Researcher: The target is a JAB domain-containing protein from Nostoc, possibly just one domain of it, and the binder is a nanobody. Both chains are numbered sequentially, without an antibody scheme.

Target: MNLVNYIIAATDELPPITAQLYEYIFAANGVFIRAKRSFMEAMWPIGECEIRGLAEVEAYLRWEGEQIPFSFLNQMLVDAQSTHNEVLWYLWQETDWLMSKPEQLASPHSVTPVYHSLVNTDYEKALVEVHSHGDMRPFFSSQDNADEQGFRIYAVLGCVRSRPAISVRIGLAGYFCPIPAYMVFADFNNDLIEDTYEH

Starting nanobody: QVQLQESGGGLVQAGGSLRLSCAASGSISSINDMGWYRQAPGKQRELVAHSLKSGINVYADSVKGRFTISRDNAKNTVYLQMNSLKPEDTAVYYCNAYATDDDGKRGTYWGQGTQVTVSS

Folding the sequences together gives this model.
Amino acid sequence: MNLVNYIIAATDELPPITAQLYEYIFAANGVFIRAKRSFMEAMWPIGECEIRGLAEVEAYLRWEGEQIPFSFLNQMLVDAQSTHNEVLWYLWQETDWLMSKPEQLASPHSVTPVYHSLVNTDYEKALVEVHSHGDMRPFFSSQDNADEQGFRIYAVLGCVRSRPAISVRIGLAGYFCPIPAYMVFADFNNDLIEDTYEH
Amino acid sequence: QVQLQESGGGLVQAGGSLRLSCAASGSISSINDMGWYRQAPGKQRELVAHSLKSGINVYADSVKGRFTISRDNAKNTVYLQMNSLKPEDTAVYYCNAYATDDDGKRGTYWGQGTQVTVSS
């Protein structure tokens, strides 16, 4: 059983995902990465290629969960407004969506979860990670790129005391795919929190 | 303002097919994403399928393999091909778009909805 597979799309019917971590797909219309976890499966392009005789494949996101109630985003914003430090949240779905602030070391410009001797079980459950950038714009920094390696949805809240804004992406193995906030958060109110997705 | 107009709903027997269309019109500078949500009586509105700017098509697990989303960007139109329909697919289907109007205002826009009824 391989950690990573490399698949050549000789037909547009790809085999089931069997790699432990992720798979690369070489297709007529590009190089793709794909992975599967609880509640989510995705495949998206990460590079260009044009190879005659290969099939084209179609990017997709399969979402098995419900969207996150917008009230969680409001709660995160209020919490971020109450401190000068960055804040980190994990969100996962059981019957309902649940959110936690893991034990964390935070400053005005960084936040890192504290791992205990065994396992951070909230991290293992998390489908969505959110952190705040205080008064700064909600960009993903190079440190965020380095830290955000797992197959998850990642988000940054910024401008929290002025015109709040959010940036949202899928992350996998150092590859990222921006997505709109309304795909993740139900009833997304762009007047309250601006989605930066178009950039 | 951006306006969305759905068409193609109706009554169909289980196992049948329908094709929904949604055209965007009005004061549009750009359209990023287009797609479909649905709401059955007594249930919350749920995602069905979305075609993202990045080229990713998003599907609810309940419809993958049966429904296919496509776009015609020249016509600002999104389509939903619905095959192998089940009574559980009975709902009002709403077109949804993330777009920028001519004043530069970005936001999510909703259509009026079109009824799909799947009889056993």
């Amino acid at each position: 059983m391989n950690l990573v597979n490399y698949i050549i799309a000789a037909t547009d019917e790809l085999p089931p995902i069997t790699a432990q971590l992720y798979e690369y797909i070489f297709a007529a219309n590009g190089v793709f990465i794909r992975a599967k976890r609880s509640f989510m499966e995705a495949m998206w392009p990460i590079g260009e290629c044009e190879i005659r005789g290969l099939a084209e494949v179609e990017a997709y996101l399969r979402w098995e969960g419900e969207q996150i109630p917008f009230s969680f985003l409001n709660q995160m914003l209020v919490d971020a407004q109450s401190t000068h430090n960055e804040v980190l949240w994990y969100l996962w779905q059981e019957t309902d969506w649940l959110m936690s602030k893991p034990e964390q070391l935070a400053s005005p410009h960084s936040v890192t979860p504290v791992y205990h001797s065994l396992v951070n079980t909230d991290y293992e459950k998390a489908l969505v990670e959110v952190h705040s950038h205080g008064d700064m714009r909600p960009f993903f920094s190079s440190q965020d790129n380095a830290d955000e390696q797992g197959f998850r949805i990642y988000a940054v809240l910024g401008c929290v005391r002025s015109r709040p804004a959010i940036s949202v992406r899928i992350g996998l193995a150092g590859y990222f795919c921006p997505i709109p906030a309304y795909m993740v958060f139900a009833d997304f109110n762009n007047d309250l929190i601006e989605d930066t997705y178009e950039h | 303002q951006v306006q969305l107009q759905e068409s193609g709903g109706g009554l169909v027997q289980a196992g049948g097919s329908l094709r929904l269309s949604c055209a965007a019109s009005g004061s549009i500078s750009s359209i990023n994403d287009m797609g479909w949500y649905r709401q059955a009586p007594g249930k919350q509105r749920e995602l069905v399928a979305h075609s993202l700017k990045s080229g990713i098509n998003v599907y609810a697990d309940s419809v993958k393999g049966r429904f296919t989303i496509s776009r015609d960007n020249a016509k600002n139109t999104v389509y939903l091909q619905m095959n192998s329909l089940k009574p559980e697919d009975t709902a009002v289907y709403y077109c949804n778009a993330y777009a920028t109007d001519d004043d530069g205002k970005r936001g999510t826009y909703w259509g009026q909805g079109t009824q799909v009824t799947v009889s056993s």

Where is the site?

Modeller: It spans the target's strand from Tyr60 to Trp63, a helical patch at Tyr182 and Met183, and an acidic tail ending at His199. The nanobody's CDR2 pairs with the strand, backbone to backbone, while CDR1 and CDR3 face the patch and tail. All structures and binding changes here are computational predictions, not observations.

Researcher: What does Gly55→Gln do in CDR2?

Modeller: It is predicted to weaken binding, so the starting design remains the running best. Glycine only grazes the target's Ala59, and the variant has no reliable pose. Contacts explain little here, though the loop may need glycine's backbone freedom.

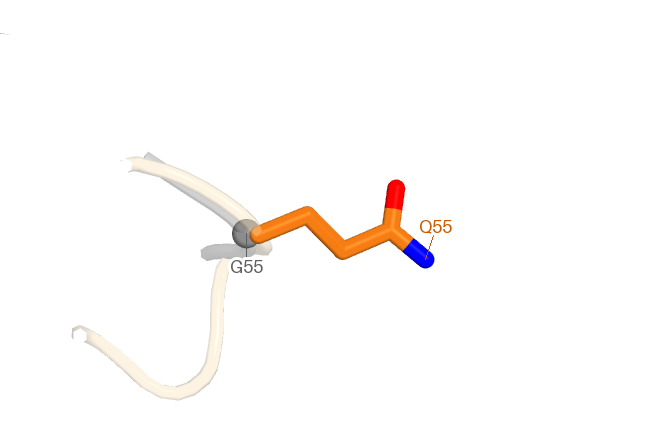
Gly55→Gln, with the old residue gray and the new one orange; target residues, blue in other close-ups, are too distant to be drawn. Here and below, any dashes link polar atoms that lie close in one sampled model; the discussion ignores those that don't recur across predictions.

Researcher: And Asp33→Leu in CDR1?

Modeller: That is computed to be unfavorable and is dropped. Aspartate rests against the target's Tyr182 and hydrogen-bonds to it and Tyr197. With leucine, the nanobody cannot be placed confidently, perhaps because the bulkier side chain crowds Tyr182.

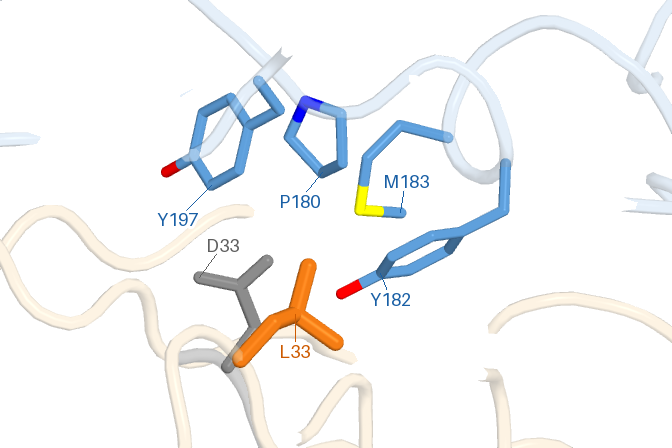
Asp33→Leu, laid onto the earlier pose, with target Pro180, Tyr182, Met183 and Tyr197.

Researcher: How does Arg106→Lys fare in CDR3?

Modeller: Predicted binding is about the same, and arginine stays. It forms salt bridges with the target's Glu194 and Glu198 and a hydrogen bond to the Asp195 backbone, whereas lysine makes no lasting contact. Those bonds may add little, or a positive charge near the acidic tail may suffice.

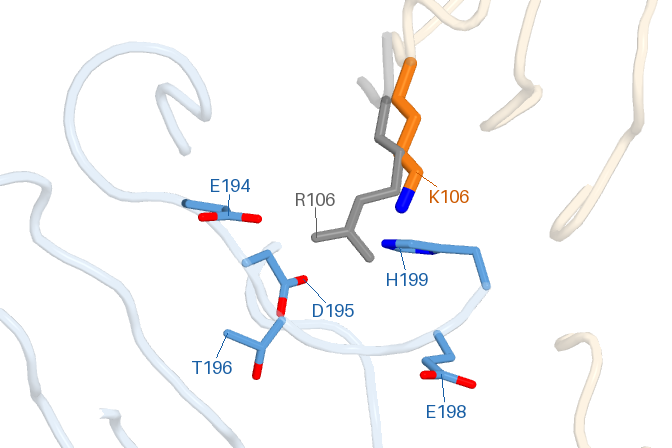
Arg106→Lys beside target Glu194, Asp195, Thr196, Glu198 and His199.

Researcher: What about its neighbor, with Lys105→Val?

Modeller: The modelled interface deteriorates, so lysine is retained. It only brushes the target's Asp191, yet valine leaves the pose uncertain. Losing a longer-range attraction to that acid could be the cause.

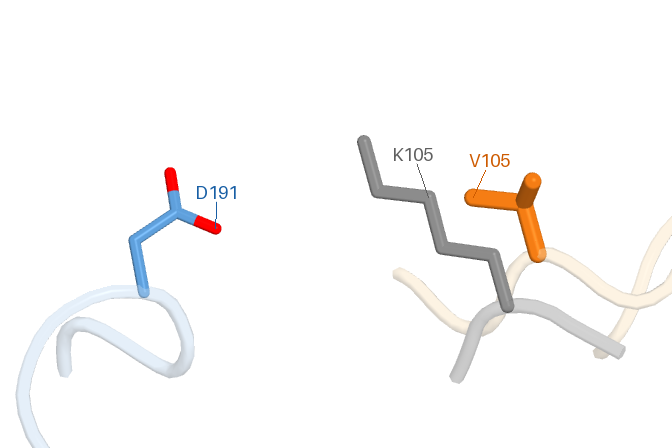
Lys105→Val near target Asp191.

Researcher: What comes of Ile56→Leu in CDR2?

Modeller: A predicted gain, making this variant the running best. Isoleucine lies against the target's Trp44, Ala59, Tyr60 and Cys177, while leucine settles on Ala59, Tyr60 and Leu61. Both are hydrophobic, but leucine branches farther from the backbone, which may fit the strand better. The gain comes despite two lost salt bridges, from binder Asp61 to target Arg62 and from binder Arg106 to target Glu194.

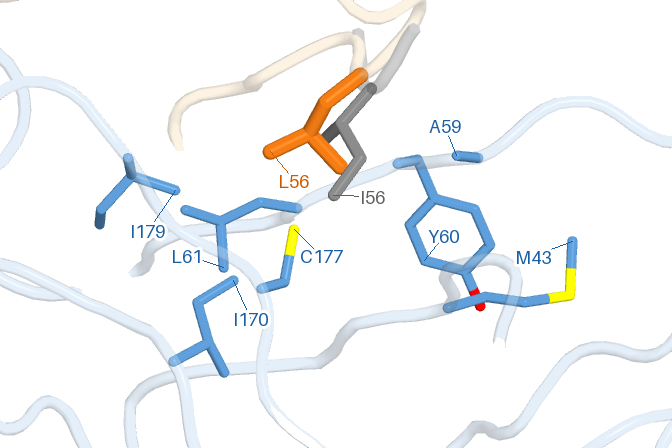
Ile56→Leu among target residues including Ala59, Tyr60, Leu61 and Cys177.

Researcher: How do Lys53→Ser and Leu56→Glu do together in CDR2?

Modeller: This variant is predicted to bind far worse, and neither edit is kept. Lys53 had leaned on the target's His199 and Leu56 on the strand, but now no dependable pose emerges. A charge at a hydrophobic contact is a plausible cause, though the two effects cannot be separated.

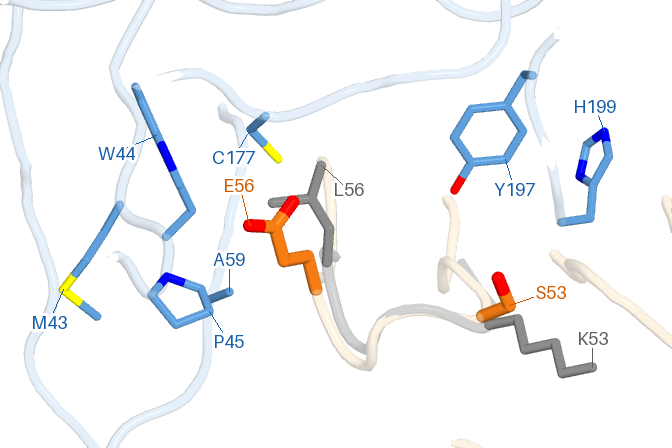
Lys53→Ser and Leu56→Glu, laid onto the earlier pose, with target residues including Ala59, Cys177 and His199.

Researcher: What happens with Tyr98→Leu in CDR3?

Modeller: It brings a predicted loss and is set aside. In the running best, the tyrosine hardly meets the target's Tyr182, so contacts do not explain why the pose becomes doubtful with leucine.

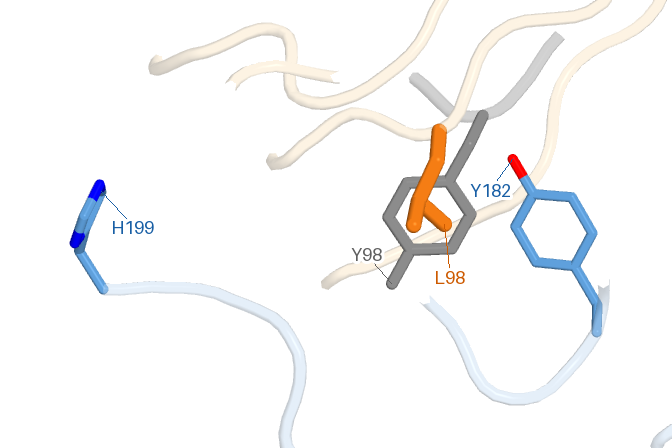
Tyr98→Leu near target Tyr182 and His199.

Researcher: And Tyr98→Ser?

Modeller: Serine is also computed to be unfavorable, with no trustworthy pose, and tyrosine stays. Neither a hydrophobic chain nor a small hydroxyl group replaces it, which suggests that the aromatic ring matters, perhaps by supporting the loop.

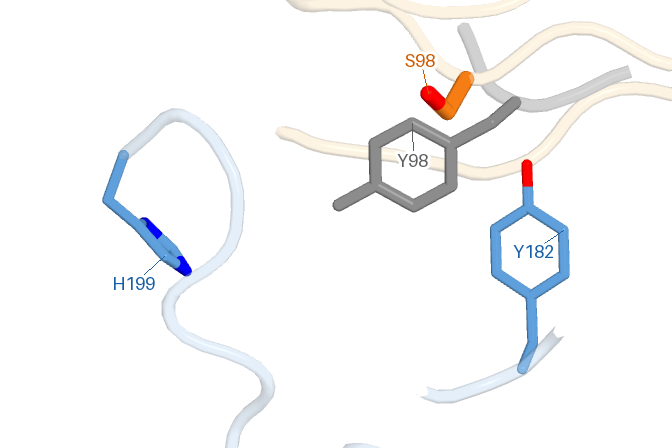
Tyr98→Ser near target Tyr182 and His199.

Researcher: Back in CDR2, what does Leu56→Val do?

Modeller: The modelled interface deteriorates sharply, and the edit is discarded. Leucine's packing along the target's strand gives way to an unresolved pose. Valine is shorter and, like isoleucine, branches next to the backbone, so reach and shape probably count alongside hydrophobicity.

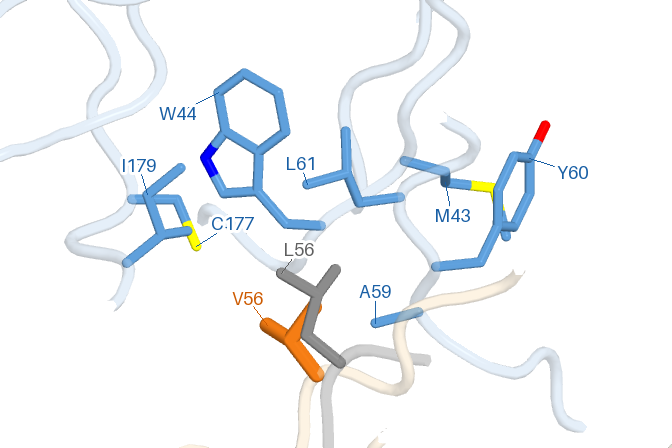
Leu56→Val with target residues including Ala59, Tyr60 and Leu61.

Researcher: What about Leu56→Asp?

Modeller: That gives a large predicted loss, so leucine remains. Again there is no credible pose. Aspartate branches where leucine does, but it is shorter and charged, and shedding its water against the target's Ala59, Tyr60 and Leu61 is probably costly.

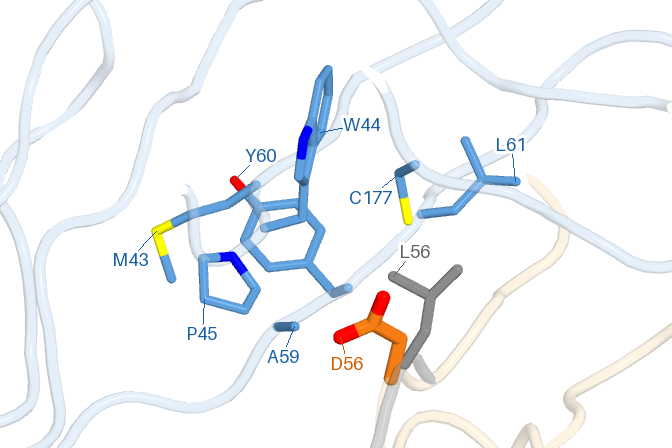
Leu56→Asp, laid onto the earlier pose, with target residues including Ala59, Tyr60 and Leu61.

Researcher: How does Asp33→Tyr fare in CDR1?

Modeller: It is predicted to weaken binding greatly and is not kept. Aspartate touches and hydrogen-bonds to the target's Tyr182, while the tyrosine variant finds no convincing placement. Together with the leucine result, this suggests there is little room here.

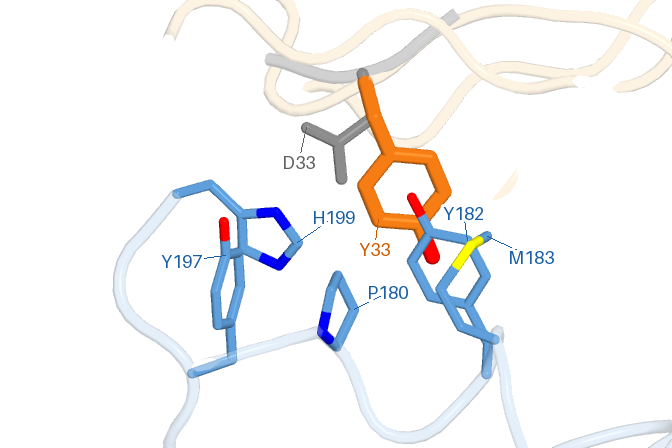
Asp33→Tyr, laid onto the earlier pose, with target residues including Pro180, Tyr182 and Met183.

Researcher: What of Asn32→Val in CDR1 combined with Asn57→Leu in CDR2?

Modeller: The modelled interface improves, and both edits enter the running best. Position 32 shifts its contact from the target's His199 to Glu198. Position 57 trades a hydrogen bond to the target's Glu58 for packing against it, and keeps its backbone bonds to Ala59 and Leu61. Nonpolar contact may serve better than exposed polar groups, but neither edit can be credited alone.

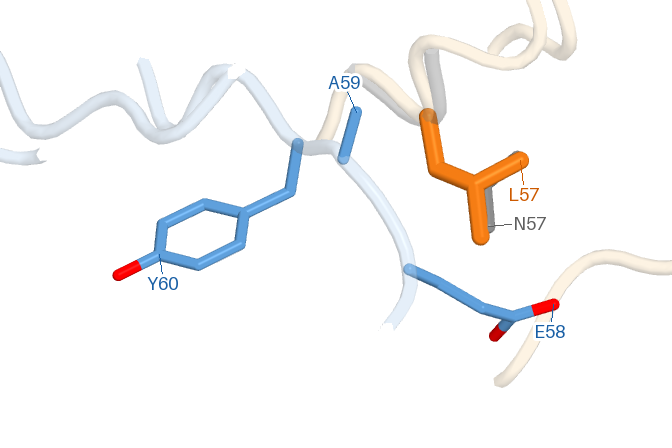
Asn57→Leu beside target Glu58, Ala59 and Tyr60.

Researcher: And Tyr98→Phe in CDR3?

Modeller: It is computed to be essentially neutral, so tyrosine is carried forward. Either ring rests on the target's Tyr182, and elsewhere binder Asp61 regains its salt bridge to target Arg62. Given the leucine and serine results, the ring seems to matter more than the hydroxyl.

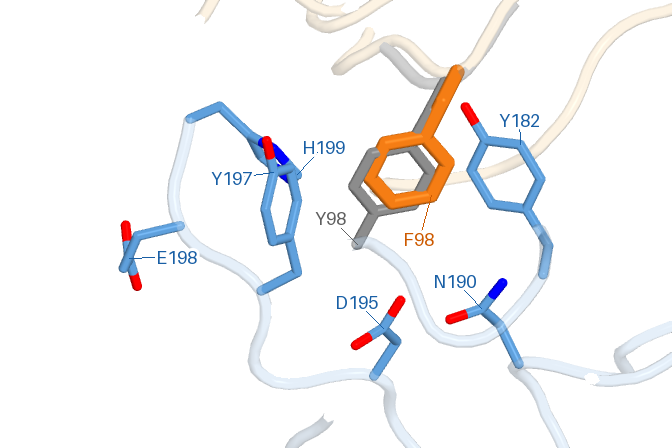
Tyr98→Phe with target residues including Tyr182, Asn190 and Asp195.

Researcher: What do Ser54→Asp in CDR2 and Arg106→Ser in CDR3 do together?

Modeller: They are computed to be strongly unfavorable, and both are dropped. In the running best, Ser54 skims the target's Tyr197, while Arg106 bridges to Glu194 and Glu198 and hydrogen-bonds to His199. The variant has no well-defined pose. Both edits make the binder more negative near an acidic tail, but either could be responsible.

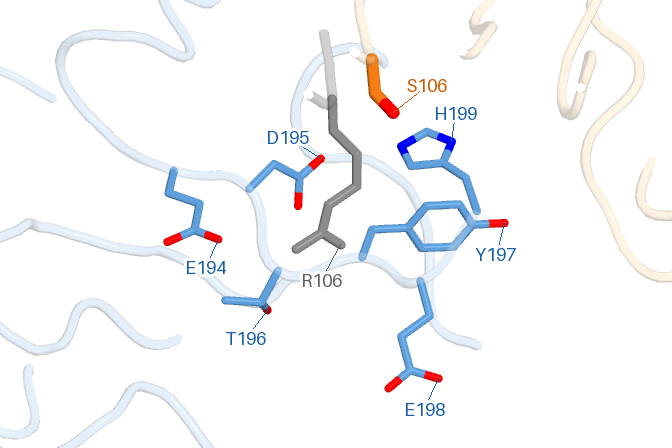
Arg106→Ser beside the target's tail, Glu194 to His199.

Researcher: How about Lys53→Asp in CDR2?

Modeller: It is predicted to strengthen binding and joins the running best. Lysine scarcely reaches the target's Glu198, whereas aspartate hydrogen-bonds to Tyr197 and sits against His199. Binder Ser54 also gains contact with His199, and binder Tyr98 a hydrogen bond to target Asp195. A short, well-placed acceptor apparently outweighs the tail's overall negative charge.

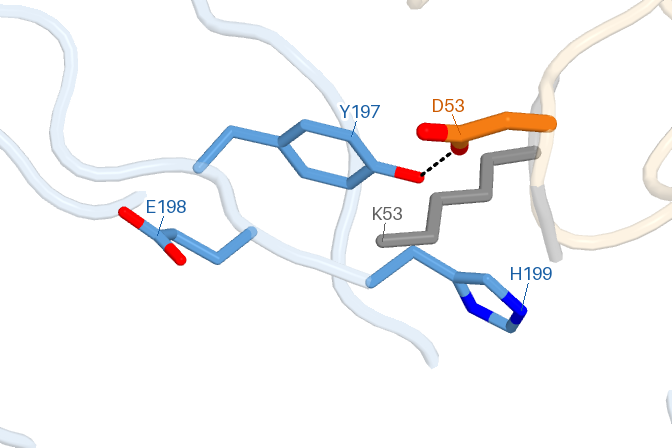
Lys53→Asp with target Tyr197, Glu198 and His199.

Researcher: What does Asp33→Ala do in CDR1?

Modeller: The result is a large predicted gain, and the variant becomes the running best. Alanine gives up the hydrogen bond to the target's Tyr182 but still nestles against it. Since leucine and tyrosine both fared worse than aspartate in earlier designs, small size seems decisive. Alanine may also avoid the cost of burying a charge.

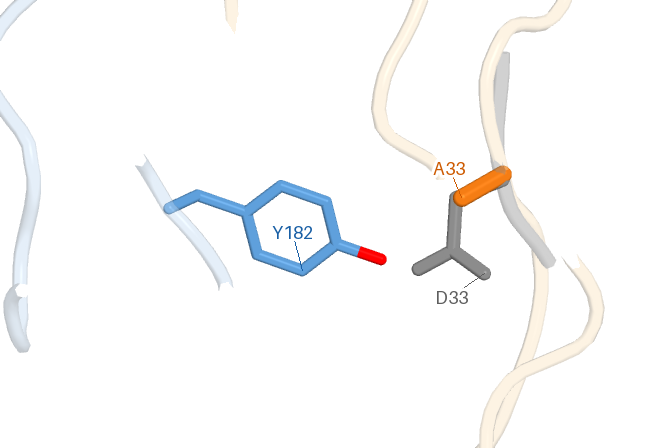
Asp33→Ala against target Tyr182.

Researcher: Which design is best overall?

Modeller: The one carrying Asn32→Val, Asp33→Ala, Lys53→Asp, Ile56→Leu and Asn57→Leu. It is predicted to bind far better than the starting design, with a confidently modelled interface.

Final nanobody: QVQLQESGGGLVQAGGSLRLSCAASGSISSIVAMGWYRQAPGKQRELVAHSLDSGLLVYADSVKGRFTISRDNAKNTVYLQMNSLKPEDTAVYYCNAYATDDDGKRGTYWGQGTQVTVSS

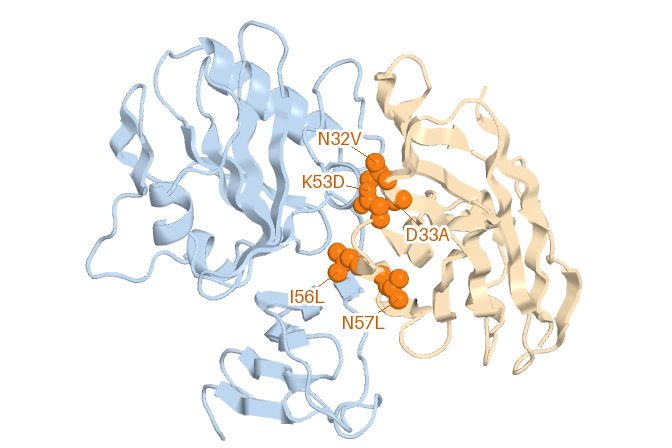
The final complex, with the target pale blue, the binder pale orange and the changed side chains as orange spheres.

Researcher: So what does this target want from a binder?

Modeller: Along the target's strand, the predictions favor backbone pairing through binder positions 57 and 59, with leucine at 56 covering target Ala59, Tyr60 and Leu61. Valine at 32 and leucine at 57 are supported only as a pair.

At the target's helical patch, they favor a small side chain, alanine, at binder position 33 and an aromatic ring at 98, with binder His50, Leu52 and Val58 adding untested packing.

Toward the tail, they favor aspartate at binder position 53 to bond with target Tyr197, and lysine at 105, which ends up bridging to target Asp191. Arginine and lysine do about equally well at 106.

The predictions argue against bulk at 33, a shorter or acidic side chain at 56, a nonaromatic residue at 98, glutamine at 55, valine at 105, and aspartate at 54 combined with serine at 106.